Client: What is the target, and where does the binder sit on it?

Consultant: It is a laminin G domain protein from Planctomycetota, possibly one domain of a larger chain. The binder, a nanobody, sits across several strands and their neighbouring loops.

Client: Here is the target sequence: MPAYGRTMATLAMLILLLPTFAHAEEESPAKELETVAKDDFETNSKQWEFLDSDSWQYTVVNDRGILSQYVRESDYKPPHRSPLHVALLKEHAVSDFELTVSVRSTVEEYPHRDACLFFGYVDSAHFYYVHLGKLGDPHCNQIFIVNGADRKAISVTTTEGTPWDDEWHRVKIVRDVESGKIEIYFDDFKTPAMTAEDTTFKAGRVGVGSFDDCADWDDFELRGVPAEVAESAEAEK

And here is the starting nanobody: QVQLVETGGGLVQPGGSLRLSCTASGFTFSLYLMTWYRQAPGKQRELVAVINVDGSRSNYTDSVRGRFTISRDNTKNMVYLQMNSLKPEDTAVYYCNVHGGNSWGQGTQVTVSS

Backbone model:
Amino acid sequence: MPAYGRTMATLAMLILLLPTFAHAEEESPAKELETVAKDDFETNSKQWEFLDSDSWQYTVVNDRGILSQYVRESDYKPPHRSPLHVALLKEHAVSDFELTVSVRSTVEEYPHRDACLFFGYVDSAHFYYVHLGKLGDPHCNQIFIVNGADRKAISVTTTEGTPWDDEWHRVKIVRDVESGKIEIYFDDFKTPAMTAEDTTFKAGRVGVGSFDDCADWDDFELRGVPAEVAESAEAEK
Amino acid sequence: QVQLVETGGGLVQPGGSLRLSCTASGFTFSLYLMTWYRQAPGKQRELVAVINVDGSRSNYTDSVRGRFTISRDNTKNMVYLQMNSLKPEDTAVYYCNVHGGNSWGQGTQVTVSS
Repeated sequence: MPAYGRTMATLAMLILLLPTFAHAEEESPAKELETVAKDDFETNSKQWEFLDSDSWQYTVVNDRGILSQYVRESDYKPPHRSPLHVALLKEHAVSDFELTVSVRSTVEEYPHRDACLFFGYVDSAHFYYVHLGKLGDPHCNQIFIVNGADRKAISVTTTEGTPWDDEWHRVKIVRDVESGKIEIYFDDFKTPAMTAEDTTFKAGRVGVGSFDDCADWDDFELRGVPAEVAESAEAEK
Repeated sequence: QVQLVETGGGLVQPGGSLRLSCTASGFTFSLYLMTWYRQAPGKQRELVAVINVDGSRSNYTDSVRGRFTISRDNTKNMVYLQMNSLKPEDTAVYYCNVHGGNSWGQGTQVTVSS
């Protein structure tokens, strides 16, 4: 949008108008993010480590291979209040990234029915996660940080809830470490459902799961800038 | 295509036992998580037990843990629910299904009553 009509008054200084404002927006470009990992779950879930090992199963639904987190109860005890169901991608960590994945619910609707995605995952006490809650409140449908303490909401914007159900939905996370940008998209990849700005964790692993619920997952893709895998916090079986 | 047939319900006294069976067809049974649900009159259907694809792991809702055992036989395409120490509050129609499935059988009635 041009400067609301002021520009022309300065016509006498006209020449000068030129350049600088064209673009603010400028920034650019984008380093192209390379594909780091993909998983369509058609035959197995071997790329994934499960902190709550008894809650996850590769399975088939309507001829479609999926990863199911199928038990609400968890044997995983995180050191701080944070999600009880955690599947982490093996062997990959990223700094800047874009992640996409499909998710659906397999349980009856209720307000705090949730799914989570993890990123910047350094260990069980240091990571971000997004909570996709059916109805939003200060403790639900937010972006969280766990940083040596119980989770803390860091969302700048969110919505009144994420309208996920028993149909498949797409989720996208966009992360730019230098600016601190975190953007979460649900179905519509044009307008973020949630945003945050935080520079605490510069790289880490990514994952899927839930706080204390159930969800099915499919069609995972991670594009990003590879980083070294941090010291593992994986749960052992 | 998915077909689920539940059997083994009946009337039993408190403290008694029943074994439910579910015959499944129309899909490759050994690739599917299987679940037992129940629905009491006027209540929503609730999960009772779930078992993974090879039968090596299962889980239960708290009200039945220690009393009920889910199992499966992938050579016969069957899933079972052994119900011991039955209580009046276990009275319901019991259904099996694939995980996340929306095709239901007729169910089998379990009534626990003196």

Consultant: Numbering runs sequentially along each chain, with no antibody scheme. All structures and effects here are computed predictions, unconfirmed by experiment. Initially, CDR1 lies along the target's Thr59 and Val60, CDR2 covers its Tyr70 and Val71, and CDR3 reaches its Ser68, Thr106 and Asp216.

Client: What does L33Y do in CDR1?

Consultant: Predicted affinity falls sharply. The binder's Leu33 rests against the target's Gln57, Thr59 and Tyr70, with a backbone hydrogen bond to Thr59. With tyrosine there is no reliable binding pose, perhaps because the ring is too bulky for that space.

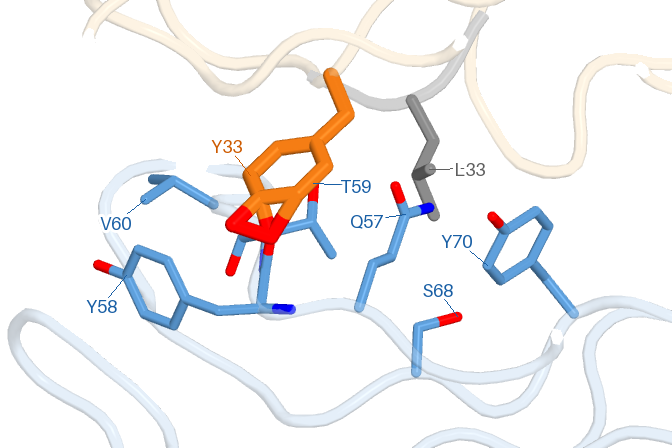
L33Y near the target's Gln57, Thr59 and Tyr70, with the old side chain gray, the new one orange and target residues blue. The close-ups each come from a single predicted structure, whose polar contacts are dashed; the text counts only contacts that most of the models share.

Client: And L31F/Y32N/L33V, all in CDR1?

Consultant: The calculation strongly disfavors it. The original residues hydrogen-bond to the target's Thr59 and cover its Gln57, Val60 and Tyr70. With all three replaced, the nanobody has no convincing placement, and this design cannot show which edit is responsible.

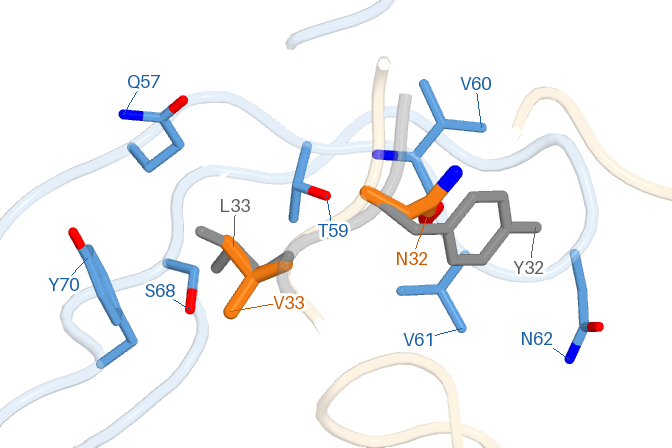
L33V and Y32N beside the target's Thr59, Val60 and Tyr70.

Client: How about V50F in CDR2?

Consultant: It is much less likely to bind, by the model. The binder's Val50 sits against the target's Tyr70. Phenylalanine might seem a natural partner for that ring, but the pose becomes uncertain, which suggests there is only room for something compact.

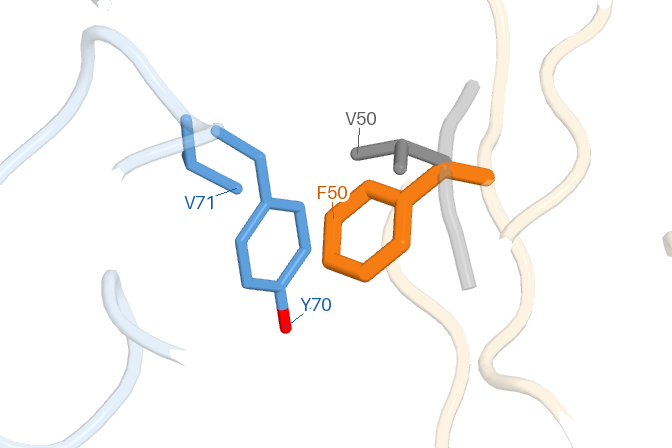
V50F with the target's Tyr70 and Val71.

Client: What about Y32D/V53M/G100E, one edit in each CDR?

Consultant: The modelled interaction gets far weaker. Originally, the binder's Tyr32 lies on the target's Val60, Val53 meets Gln57, and Gly100 grazes Arg104. Glutamate could in principle pair with that arginine, but no dependable pose emerges to show it, and the three effects cannot be separated.

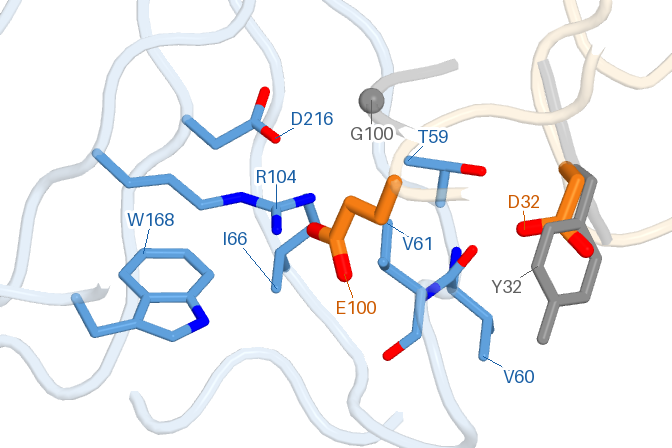
G100E and Y32D overlaid on the starting pose, near the target's Val60 and Arg104.

Client: What happens with L33I?

Consultant: Predicted affinity rises, and this becomes the working design. Ile33 keeps leucine's contacts with the target's Gln57, Thr59 and Tyr70, including the backbone hydrogen bond, so the contacts alone don't explain the gain. Isoleucine is the same size but branches nearer the backbone, which may fit this spot better.

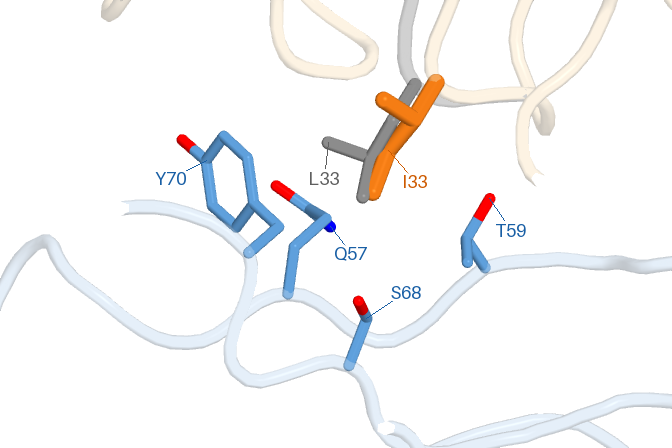
L33I among the target's Gln57, Thr59 and Tyr70.

Client: From there, what does I33V do?

Consultant: The design becomes far less likely to bind, by the model. Valine keeps the branching but is a carbon shorter, and the pose in which Ile33 meets the target's Gln57, Thr59 and Tyr70 is no longer assured. With tyrosine also disfavored, the position seems to need a closely matched size.

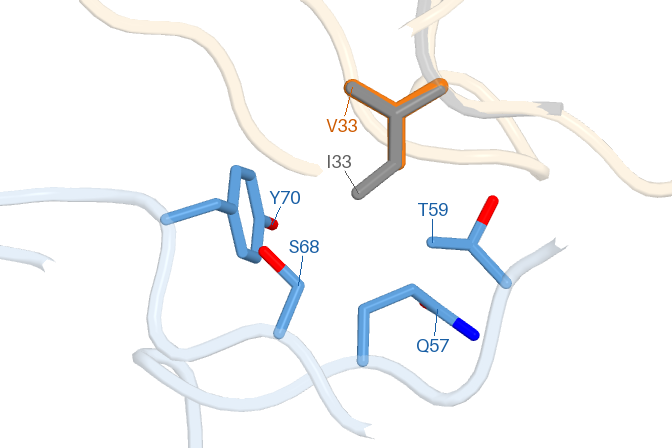
I33V overlaid on the working design's pose, with the target's Gln57, Thr59 and Tyr70.

Client: And G101I in CDR3?

Consultant: Predicted affinity drops steeply. The binder's Gly101 has no stable target contact, and isoleucine only brushes the target's Asn62. Meanwhile the binder's His99 stops packing against the target's Asp216. Glycine may allow a loop shape that a branched residue disturbs.

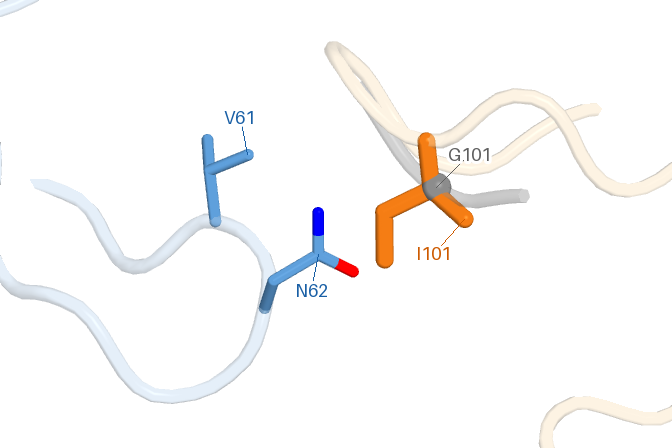
G101I near the target's Val61 and Asn62.

Client: What about its neighbour, N102Y?

Consultant: The modelled interaction is essentially unchanged, so the edit is not kept. Tyrosine lies against the target's Asn62, which asparagine only skims. However, the binder's Asp62 now comes close to the target's Glu73, and those like charges may offset the added contact.

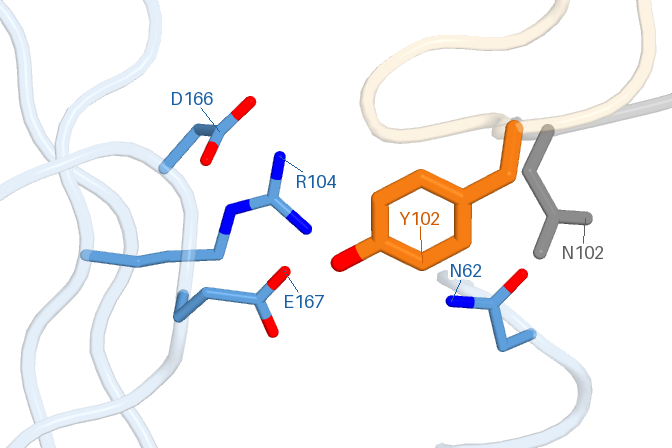
N102Y with the target's Asn62 and Arg104.

Client: How does V53M fare alone?

Consultant: It is heavily disfavored by the calculation. The binder's Val53 nestles against the target's Gln57, whereas methionine leaves no trustworthy pose. A long, flexible chain probably suits that spot poorly. This edit alone could account for the earlier Y32D/V53M/G100E result, though that does not clear the other two.

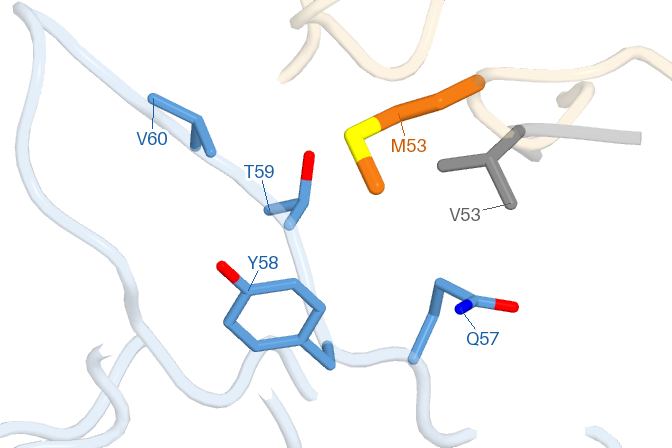
V53M near the target's Gln57 and Thr59.

Client: And I33L/V53F/H99Y together?

Consultant: The modelled interaction weakens greatly. In the working design, the binder's Ile33 and Val53 both meet the target's Gln57, while His99 hydrogen-bonds to its Ser68 and Asp216 and lies against Thr106. The variant has no settled pose. Leucine is tolerated in the starting design, so the two larger rings are the likelier cause, but neither is isolated.

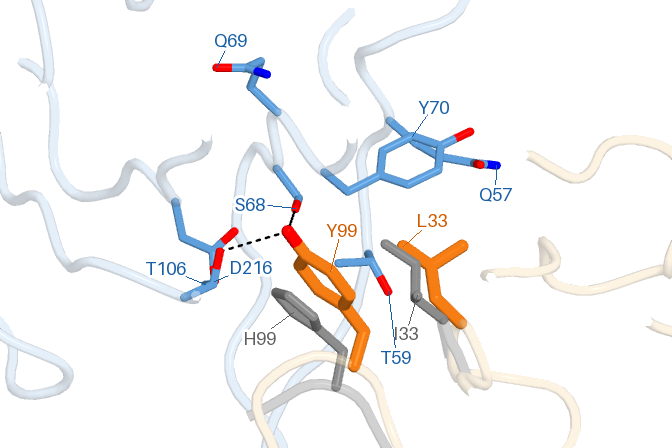
H99Y and I33L with the target's Ser68, Tyr70, Thr106 and Asp216.

Client: What does N102S do?

Consultant: Predicted affinity holds about level, and the working design stays as it is. Serine gives up asparagine's faint touch on the target's Asn62 at no evident cost, so that contact appears to contribute little.

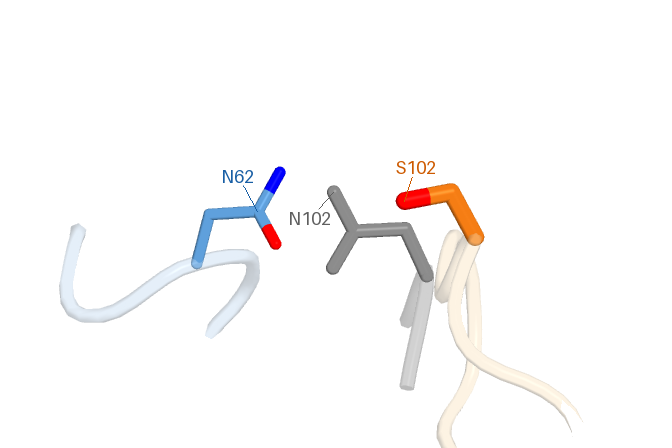
N102S beside the target's Asn62.

Client: How about G100N in CDR3?

Consultant: That design is less likely to bind, by the model. The binder's Gly100 lightly touches the target's Val61, Asn62 and Arg104, while asparagine presses against Arg104 and Thr106. More contact is not necessarily better: a side chain here may cost the loop its flexibility or its close approach.

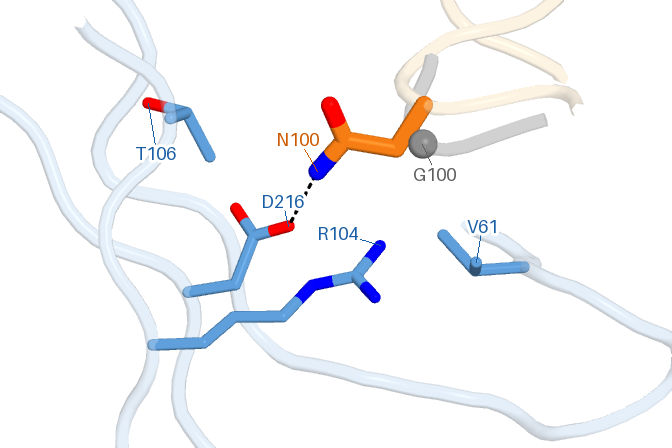
G100N among the target's Val61, Arg104 and Thr106.

Client: And N59M in CDR2?

Consultant: The calculation shows no real preference, so the binder keeps Asn59. Both residues rest on the target's Val71, and methionine also reaches Glu73. Laying a nonpolar chain beside that charged loop residue seems to add little.

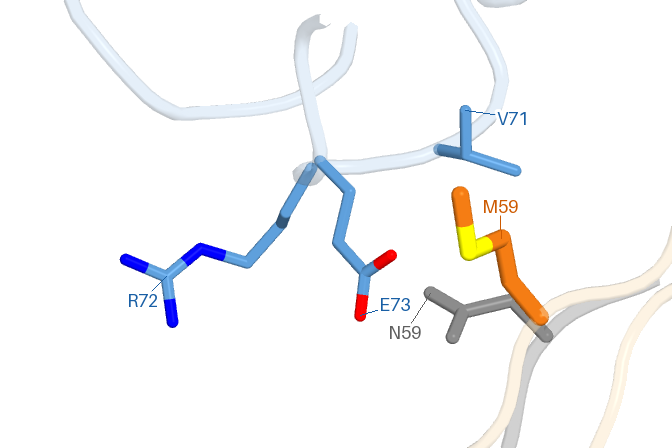
N59M with the target's Val71, Arg72 and Glu73.

Client: What about Y32V in CDR1?

Consultant: Predicted affinity barely moves, and the edit is left out. The binder's Tyr32 covers the target's Val60, while valine only grazes Thr59 and Val60. The tyrosine ring therefore looks dispensable.

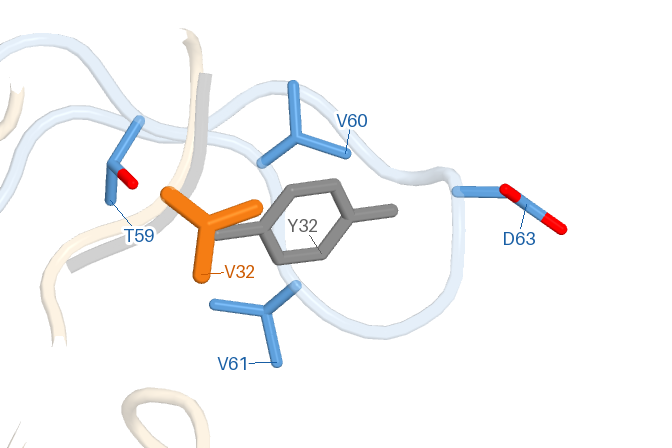
Y32V near the target's Thr59 and Val60.

Client: And L31M next door?

Consultant: The modelled interaction gets weaker. Both leucine and methionine make a backbone hydrogen bond to the target's Thr59 and sit against Val60, so the contacts offer no explanation. Methionine's greater flexibility is one possibility.

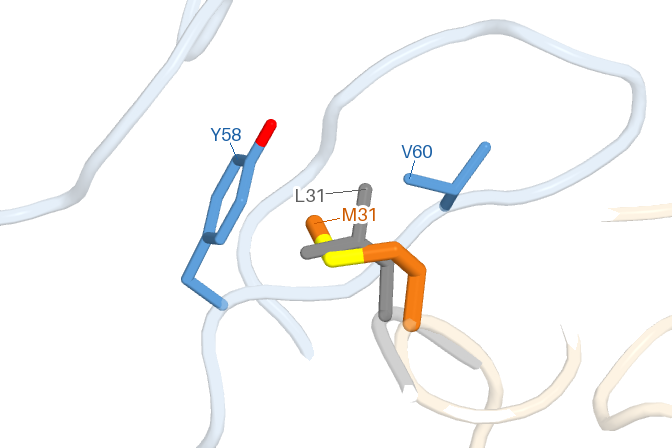
L31M with the target's Tyr58 and Val60.

Client: What happens with Y32H/V98N/N102Y, spanning CDR1 and CDR3?

Consultant: Predicted affinity rises substantially, making this the working design. The binder's His32 still lies on the target's Val60 and adds a hydrogen bond to its backbone. Asn98 brushes the target's Val61, where valine had no steady contact. Tyr102 rests on the target's Asn62 and makes a backbone hydrogen bond with it.

Elsewhere, the binder's Arg57 gains contact with the target's Val71, and His99 gains a backbone hydrogen bond to Arg104 while losing its packing on Asp216. The binder's Glu46 also nears the like-charged target Glu108. The new hydrogen bonds plausibly explain the gain, but no single edit can take the credit. Since N102Y alone is neutral, the other edits or the combination presumably matter.

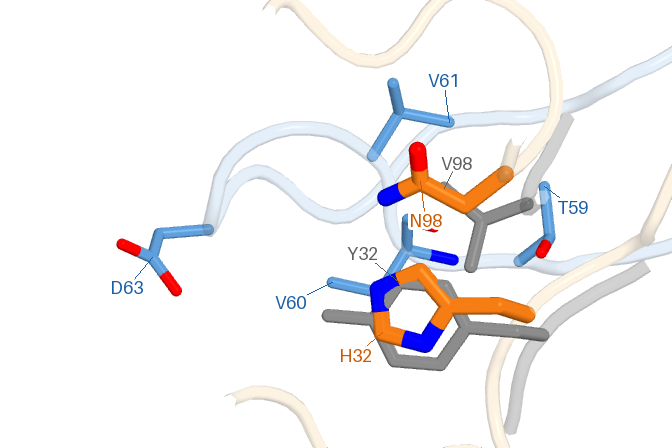
Y32H and V98N beside the target's Thr59, Val60 and Val61.

Client: And N59D on that background?

Consultant: The calculation favors it, and it is carried forward. The binder's Asp59 keeps asparagine's contact with the target's Val71 and adds a hydrogen bond to the backbone of Arg72. A carboxylate is a good acceptor for a backbone NH, which may supply what methionine's extra packing does not. The binder's Glu46 also now rests against the target's Glu108.

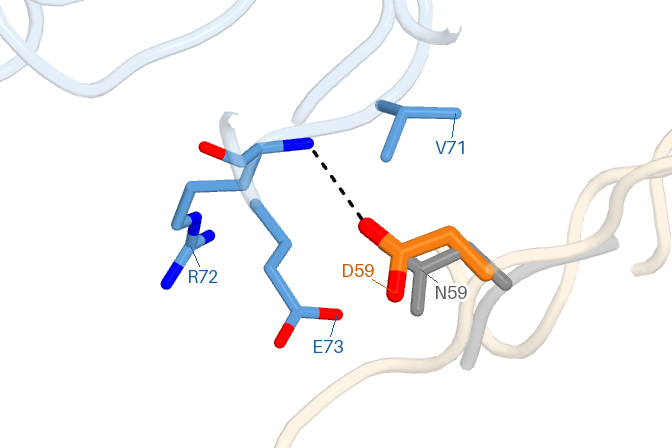
N59D with the target's Val71, Arg72 and Glu73.

Client: Which design is best overall?

Consultant: This last one, carrying Y32H/L33I/N59D/V98N/N102Y. It has a confidently modelled interface and is far more likely to bind than the start, by the model.

Its sequence is: QVQLVETGGGLVQPGGSLRLSCTASGFTFSLHIMTWYRQAPGKQRELVAVINVDGSRSDYTDSVRGRFTISRDNTKNMVYLQMNSLKPEDTAVYYCNNHGGYSWGQGTQVTVSS

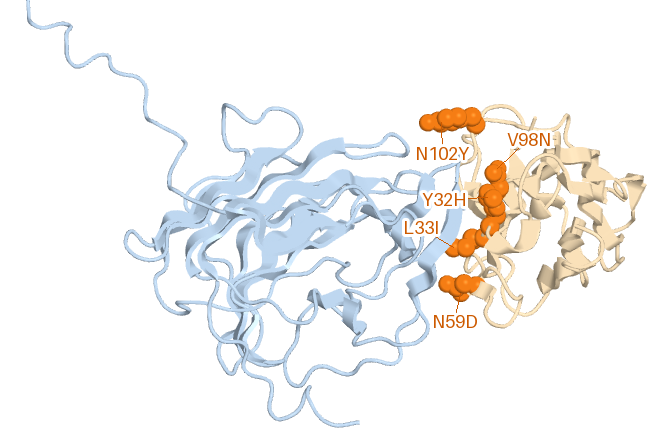
The whole final complex, with the target pale blue, the binder pale orange and side chains that differ from the start as orange spheres.

Client: So what does this target want from a binder?

Consultant: The predictions favor a close fit around the target's Gln57, Thr59 and Tyr70, with isoleucine at binder position 33 and compact valines at 50 and 53. Along the target's Thr59 and Val60, they favor Leu31 and, as part of a combination with Asn98 and Tyr102, a hydrogen-bonding His32.

In CDR2, they favor an acceptor, Asp59, facing the backbone of the target's Arg72. Nearby, the binder's Asn52 hydrogen-bonds to Tyr70 and its Arg57 forms a salt bridge with Glu73. In CDR3, they favor keeping His99 against the target's Ser68 and Asp216, followed by glycines at 100 and 101. The framework also contacts the target's loop from Thr106 to Glu109, though no edit tests this.

The things to avoid, by these predictions, are large rings at binder positions 33 and 50, valine at 33, methionine at 31 or 53, and added bulk at the two glycines. Extra packing alone at 59 or 102 brings no predicted gain.